Student: A phenylalanine offers its ring at this site on the target, the citrate lyase acyl carrier protein from Bacillota. The target sequence is MKLIRNGTCGSLQSNDCLVKVSKNSSNENKIIIESIVKEEFGEEIQEVIVNKLNELDIESCIVEIEDKGALNFTISARVETAIRRAI

The starting design, a 67-residue minibinder, is SPSLTAEEFKQAILQQPGLLEVVVSDEDVTKVLLKQYFGLSEEQVKELVGSPEFKEVMKELKEIANQ

Computed backbone of the complex, before any changes:
Amino acid sequence: MKLIRNGTCGSLQSNDCLVKVSKNSSNENKIIIESIVKEEFGEEIQEVIVNKLNELDIESCIVEIEDKGALNFTISARVETAIRRAI
Amino acid sequence: SPSLTAEEFKQAILQQPGLLEVVVSDEDVTKVLLKQYFGLSEEQVKELVGSPEFKEVMKELKEIANQ
Repeated sequence: MKLIRNGTCGSLQSNDCLVKVSKNSSNENKIIIESIVKEEFGEEIQEVIVNKLNELDIESCIVEIEDKGALNFTISARVETAIRRAI
Repeated sequence: SPSLTAEEFKQAILQQPGLLEVVVSDEDVTKVLLKQYFGLSEEQVKELVGSPEFKEVMKELKEIANQ
């Protein structure tokens, strides 16, 4: 699937995350992570996002996430929702 | 296949810190969570979300979130 618009889902509240997705000019995914737990869990957050992109068959998008300690289920659901709003 | 009642959904949301605010703020996210976290099929999600019991539960969850 390919993005045709920007998508947004989430909030900056505690235990939540704000996800923004947009088209990438290159034929690859780019993931930009800001998180209050980035040093300890940044790789795990990236893995959650990559797995969701693969599940949705997205090969070219930019995912920007600002994480305030969201659970992996929350991150995954916010990413999927943002993408579904962009396709 | 196992089904999920509206009451079981309510209890699960209230037991998981951080999910109440997410669920009451975004119906699209709720549908995604029903599939991913609770394992419902697309048909099961449609049937549950459209039920009067689920609508009452969402009203109750919104009231709790506003306290």

What surrounds that ring?

Tutor: The target's F73 belongs to a helix that continues through T74, S76, A77, R78, E80, T81, R84 and R85, with K52 and E55 nearby. All structures and outcomes here are computed, and none is confirmed by experiment.

Student: Each variant is compared with the template, the best design so far. What about Q to V at position 16 with D to A at position 28 of the binder?

Tutor: Q16, in a loop, rests against the target's L71, while D28 lies along its R85 and forms a salt bridge. This variant is predicted to bind far worse, with no reliable placement. Losing the bridge may matter, but the two changes cannot be separated.

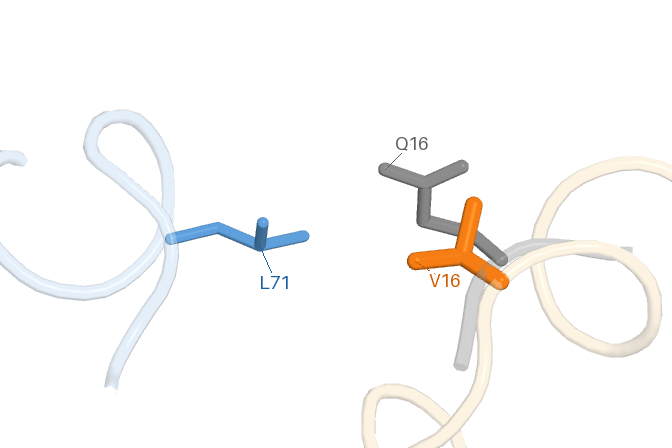
Q to V at position 16 near L71, overlaid on the template's pose, with the old side chain gray, the new one orange and target residues blue. The close-ups each come from a single predicted structure, whose polar contacts are dashed; only those that persist from model to model count as bonds in the text.

Student: And Q to Y at position 36?

Tutor: Q36, in the binder's third helix, hydrogen-bonds to the target's S76. The change is expected to reduce affinity. The pose becomes uncertain, perhaps because a bulky ring fits this polar spot poorly.

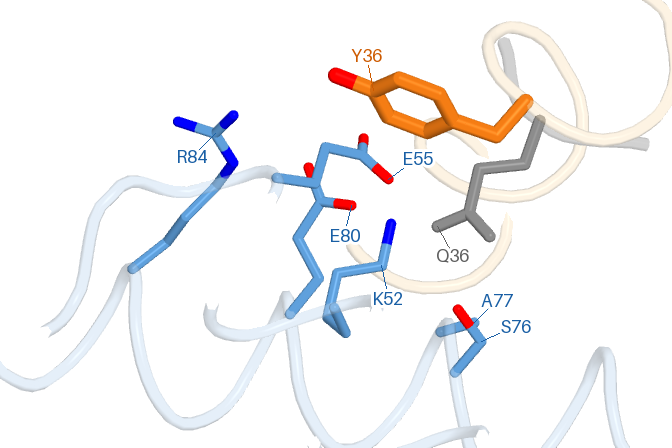
Q to Y at position 36, overlaid on the template's pose, near K52, E55, S76 and E80.

Student: What of D to Y at position 26 with V to K at position 29?

Tutor: The loop residue D26 bridges to the target's R78 and R85, and V29 sits against its T81. Together the changes are expected to hurt greatly, and no convincing complex emerges. Removing an acid and adding a base plausibly both sit badly beside arginines.

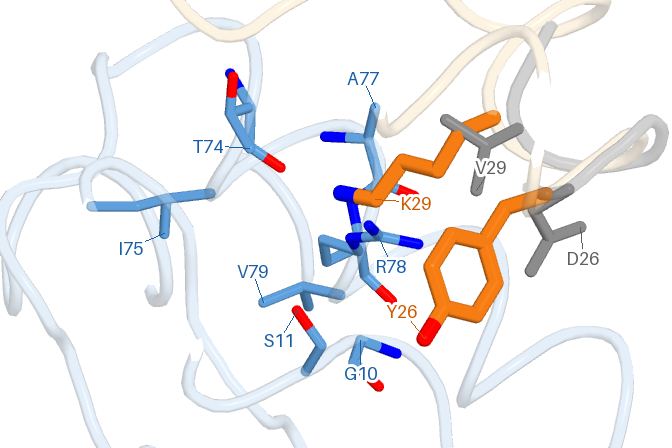
D to Y at position 26 and V to K at position 29, overlaid on the template's pose, near T74, A77 and R78.

Student: Suppose the only change is D to N at position 26?

Tutor: That replaces the acid pairing with those two arginines. The variant is predicted to bind much worse and has no dependable pose. Asparagine is about the same size but neutral, which suggests that the charge matters.

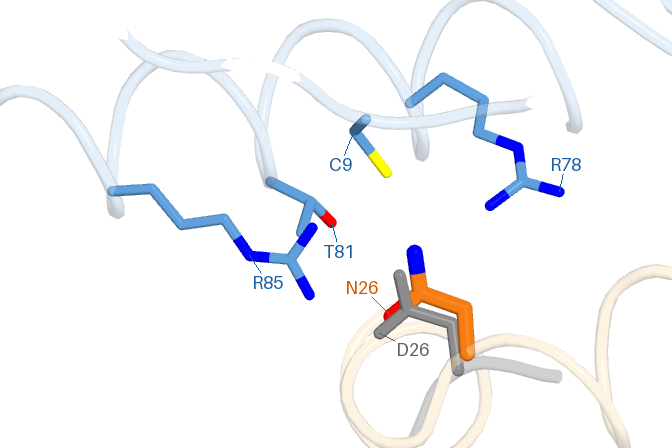
D to N at position 26, overlaid on the template's pose, near C9, R78, T81 and R85.

Student: How about Q to R at position 16 with Y to V at position 37?

Tutor: Q16 touches the target's L71, and Y37 leans on its F73. The pair is expected to reduce affinity. R16 finds no lasting partner while V37 still meets F73, and either change could be responsible.

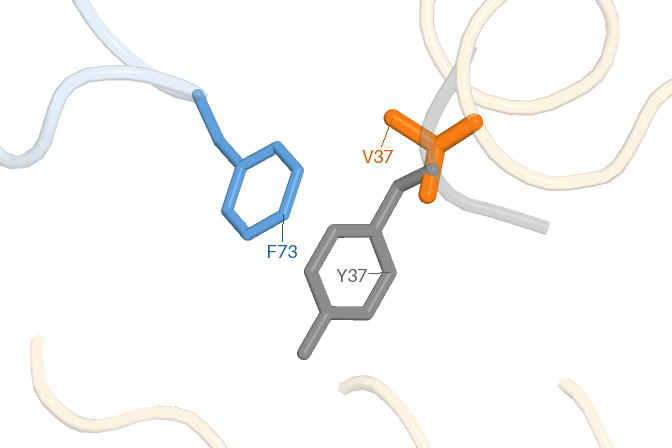
Y to V at position 37, with the target's F73.

Student: And Q to N at position 16 with L to F at position 33?

Tutor: Besides Q16 on L71, this involves L33, which covers the target's small A77. The design is predicted to bind worse. N16 makes no consistent contact, and F33 lies against F73 instead. The ring may fit poorly over A77, though its effect is not isolated.

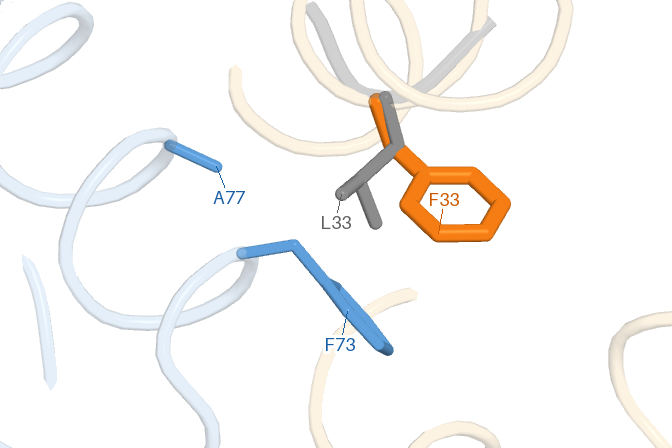
L to F at position 33, with the target's F73 and A77.

Student: What happens with E to K at position 21 and K to W at position 35?

Tutor: E21 only grazes the target's Q13, and K35 sits near its similarly charged R84. These changes are expected to hurt badly. No trustworthy pose remains, so contacts cannot explain why.

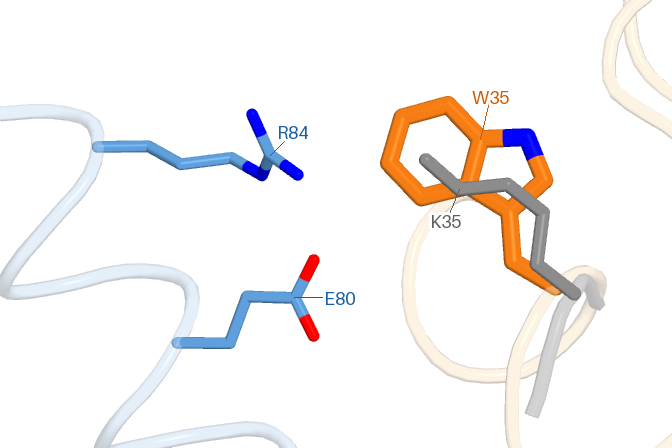
K to W at position 35, overlaid on the template's pose, near E80 and R84.

Student: And D to E at position 26?

Tutor: D26 still pairs with the target's R78 and R85 in the template. Glutamate is expected to reduce affinity sharply, leaving the placement uncertain. The charge is the same, so the extra length probably matters, either to the bridges or to the loop's shape.

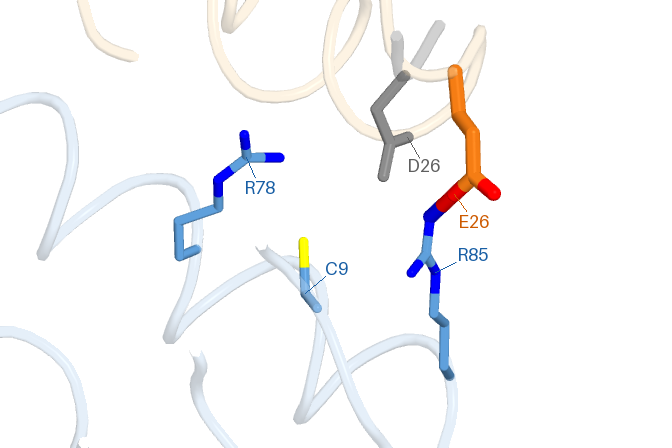
D to E at position 26, with the target's C9, R78 and R85.

Student: What about L to M at position 4 and L to M at position 19?

Tutor: L4 has no regular target contact, and L19, in the second helix, just brushes the target's T74. This variant is predicted to bind better and becomes the template. M19 settles against F73, while M4 stays out of contact. The binder's S25 gains a hydrogen bond to R78, and its Q16 leaves L71. Flexible methionine reaching the ring is a plausible reason, although M4 could contribute.

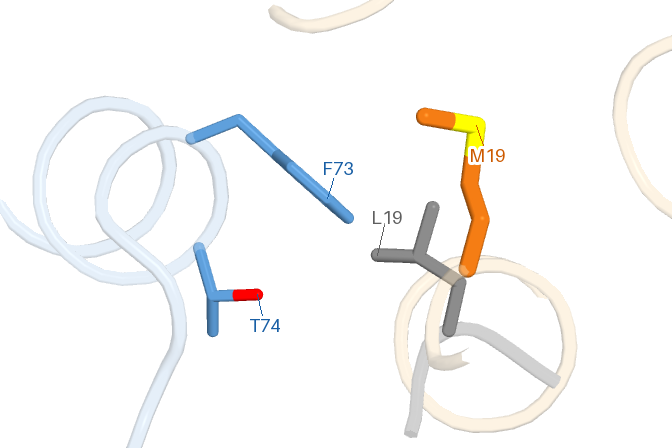
L to M at position 19, with the target's F73 and T74.

Student: How do L to K at position 33 and K to R at position 35 fare?

Tutor: L33 covers the target's A77, and K35 is near its R84. A large loss of affinity is expected, with no credible pose. Burying a charge against alanine may be costly, but R35 could share the blame.

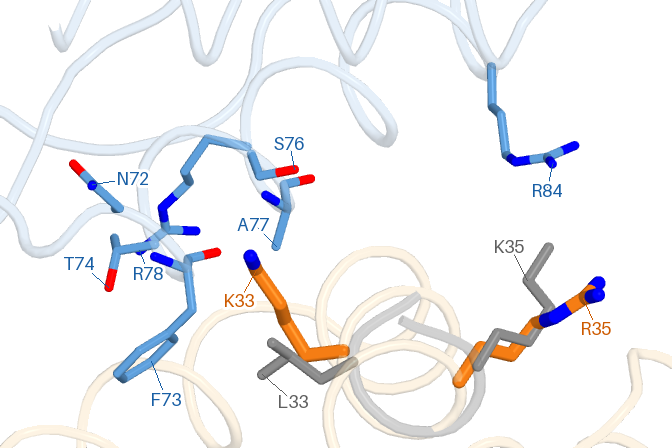
L to K at position 33 and K to R at position 35, overlaid on the template's pose, near F73, A77 and R84.

Student: And V to F at position 29 with E to F at position 42?

Tutor: V29 rests on the target's T81, while E42, in the fourth helix, has no stable partner there. The variant is predicted to bind far worse. F29 presses on T74, A77 and R78, and F42 remains out of contact. The binder's L33 shifts from A77 to F73, and its S25 loses the bond to R78. Crowding by F29 is a likely cause, though not separated from F42.

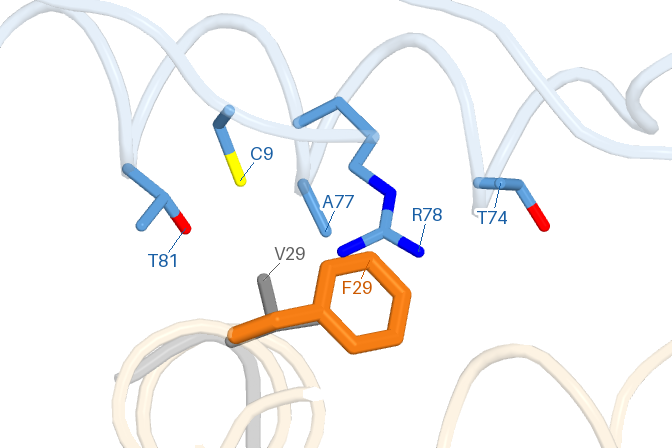
V to F at position 29, with the target's T74, A77, R78 and T81.

Student: What does Q to D at position 36 do?

Tutor: In this template, Q36 hydrogen-bonds to the target's K52 and S76. The change is expected to enhance affinity greatly, and it is carried forward. D36 keeps the S76 bond and forms a salt bridge with K52. The binder's K35 gains a bridge to the target's E55, while also nearing K52. These paired charges apparently outweigh the repulsions, including those of D36 with E55 and E80.

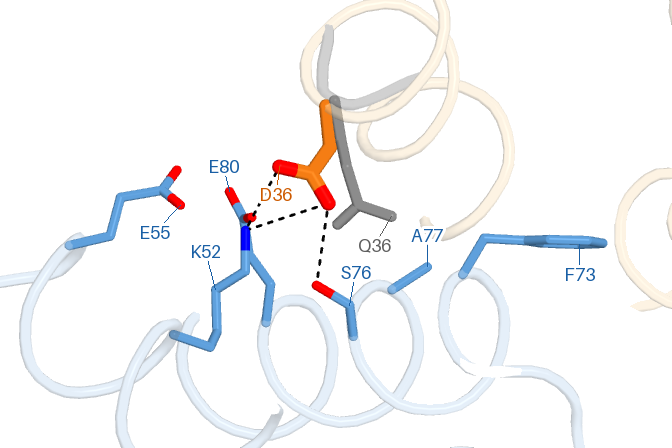
Q to D at position 36, with the target's K52, E55, S76 and E80.

Student: And V to D at position 29?

Tutor: Here the valine on the target's T81 is replaced alone, and that is expected to hurt severely. Yet D29 bridges to R78, hydrogen-bonds to T81 and lies against A77 and R78. Stripping water from an acid probably costs more than those bonds return. With the lysine and phenylalanine variants, this points to a compact nonpolar side chain.

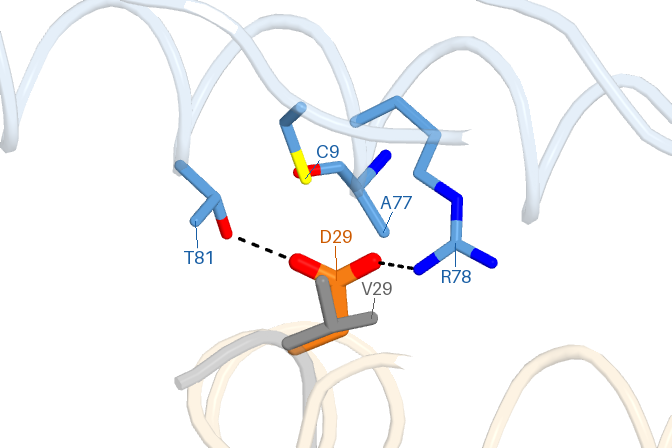
V to D at position 29, with the target's A77, R78 and T81.

Student: What about M to V at position 19 with V to T at position 22?

Tutor: M19 contacts the target's F73, and V22 now contacts its T74. The combination is predicted to bind much worse. Both contacts survive, and T22 adds a hydrogen bond to T74, but the binder's D36 loses S76 and its Y37 loses F73. A shorter residue at 19 or a more polar one at 22 may unsettle the fit.

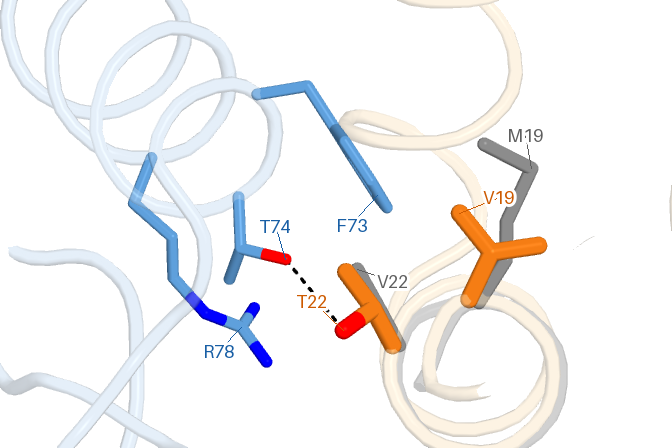
M to V at position 19 and V to T at position 22, with the target's F73, T74 and R78.

Student: And D to E at position 26 with D to W at position 28?

Tutor: Both aspartates bridge to the target's R85, and D28 also lies along it. Affinity is expected to fall steeply, and the pose is unresolved. E26 already fared badly alone, so this says little about W28.

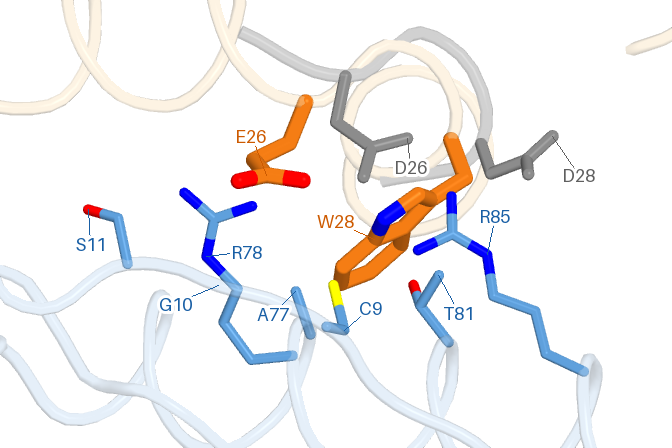
D to E at position 26 and D to W at position 28, overlaid on the template's pose, near R78, T81 and R85.

Student: How about I to V at position 13 with Y to Q at position 37?

Tutor: I13, in the first helix, has no persistent target contact, and Y37 leans on the target's F73. The pair is expected to help, and both changes are kept. Q37 still meets F73, and V13 remains out of contact. The binder's K35 moves away from R84, and its D36 loses the S76 bond. Less repulsion might contribute, but the contacts do not clearly explain the gain or assign it to either change.

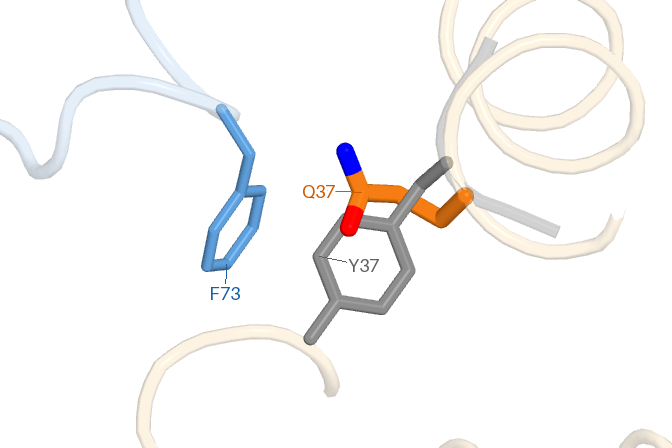
Y to Q at position 37, with the target's F73.

Student: Which design is best overall?

Tutor: The one carrying M4, V13, M19, D36 and Q37. It is predicted to bind far better than the start, with a confidently modelled interface. Its sequence is SPSMTAEEFKQAVLQQPGMLEVVVSDEDVTKVLLKDQFGLSEEQVKELVGSPEFKEVMKELKEIANQ

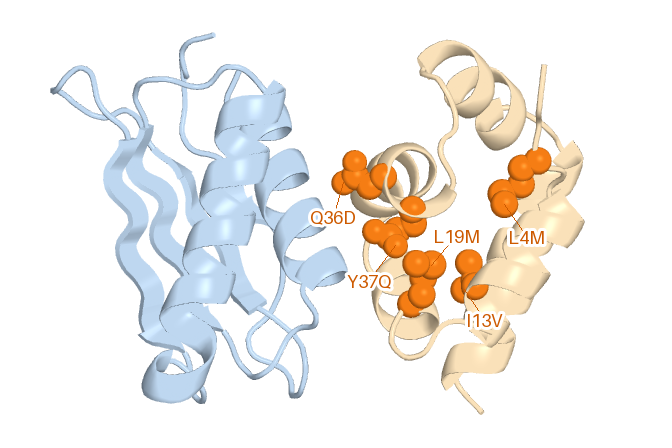
The final complex, with the target pale blue, the binder pale orange and side chains that differ from the start as orange spheres.

Student: So what does this target want from a binder?

Tutor: The predictions favor a nonpolar center with well-placed charges on either side. In the center, the binder's V29 covers the target's T81, V32 and L33 cover A77, and V22 meets T74. The target's F73 takes M19 and Q37, so it does not seem to need an aromatic partner.

On one side, the binder's D26 and D28 pair with the target's R85, and S25 bonds to R78. Position 26 favors aspartate specifically, over both asparagine and glutamate. On the other side, the binder's D36 pairs with the target's K52, the clearest gain from a single change, and K35 pairs with E55 and E80.

The predictions argue against an acid at 29 and tyrosine at 36. Less certainly, since these came with other changes, they disfavor rings or lysine at 29 and 33, and replacing D28. An added hydrogen bond or salt bridge may not pay if it disturbs the nonpolar center.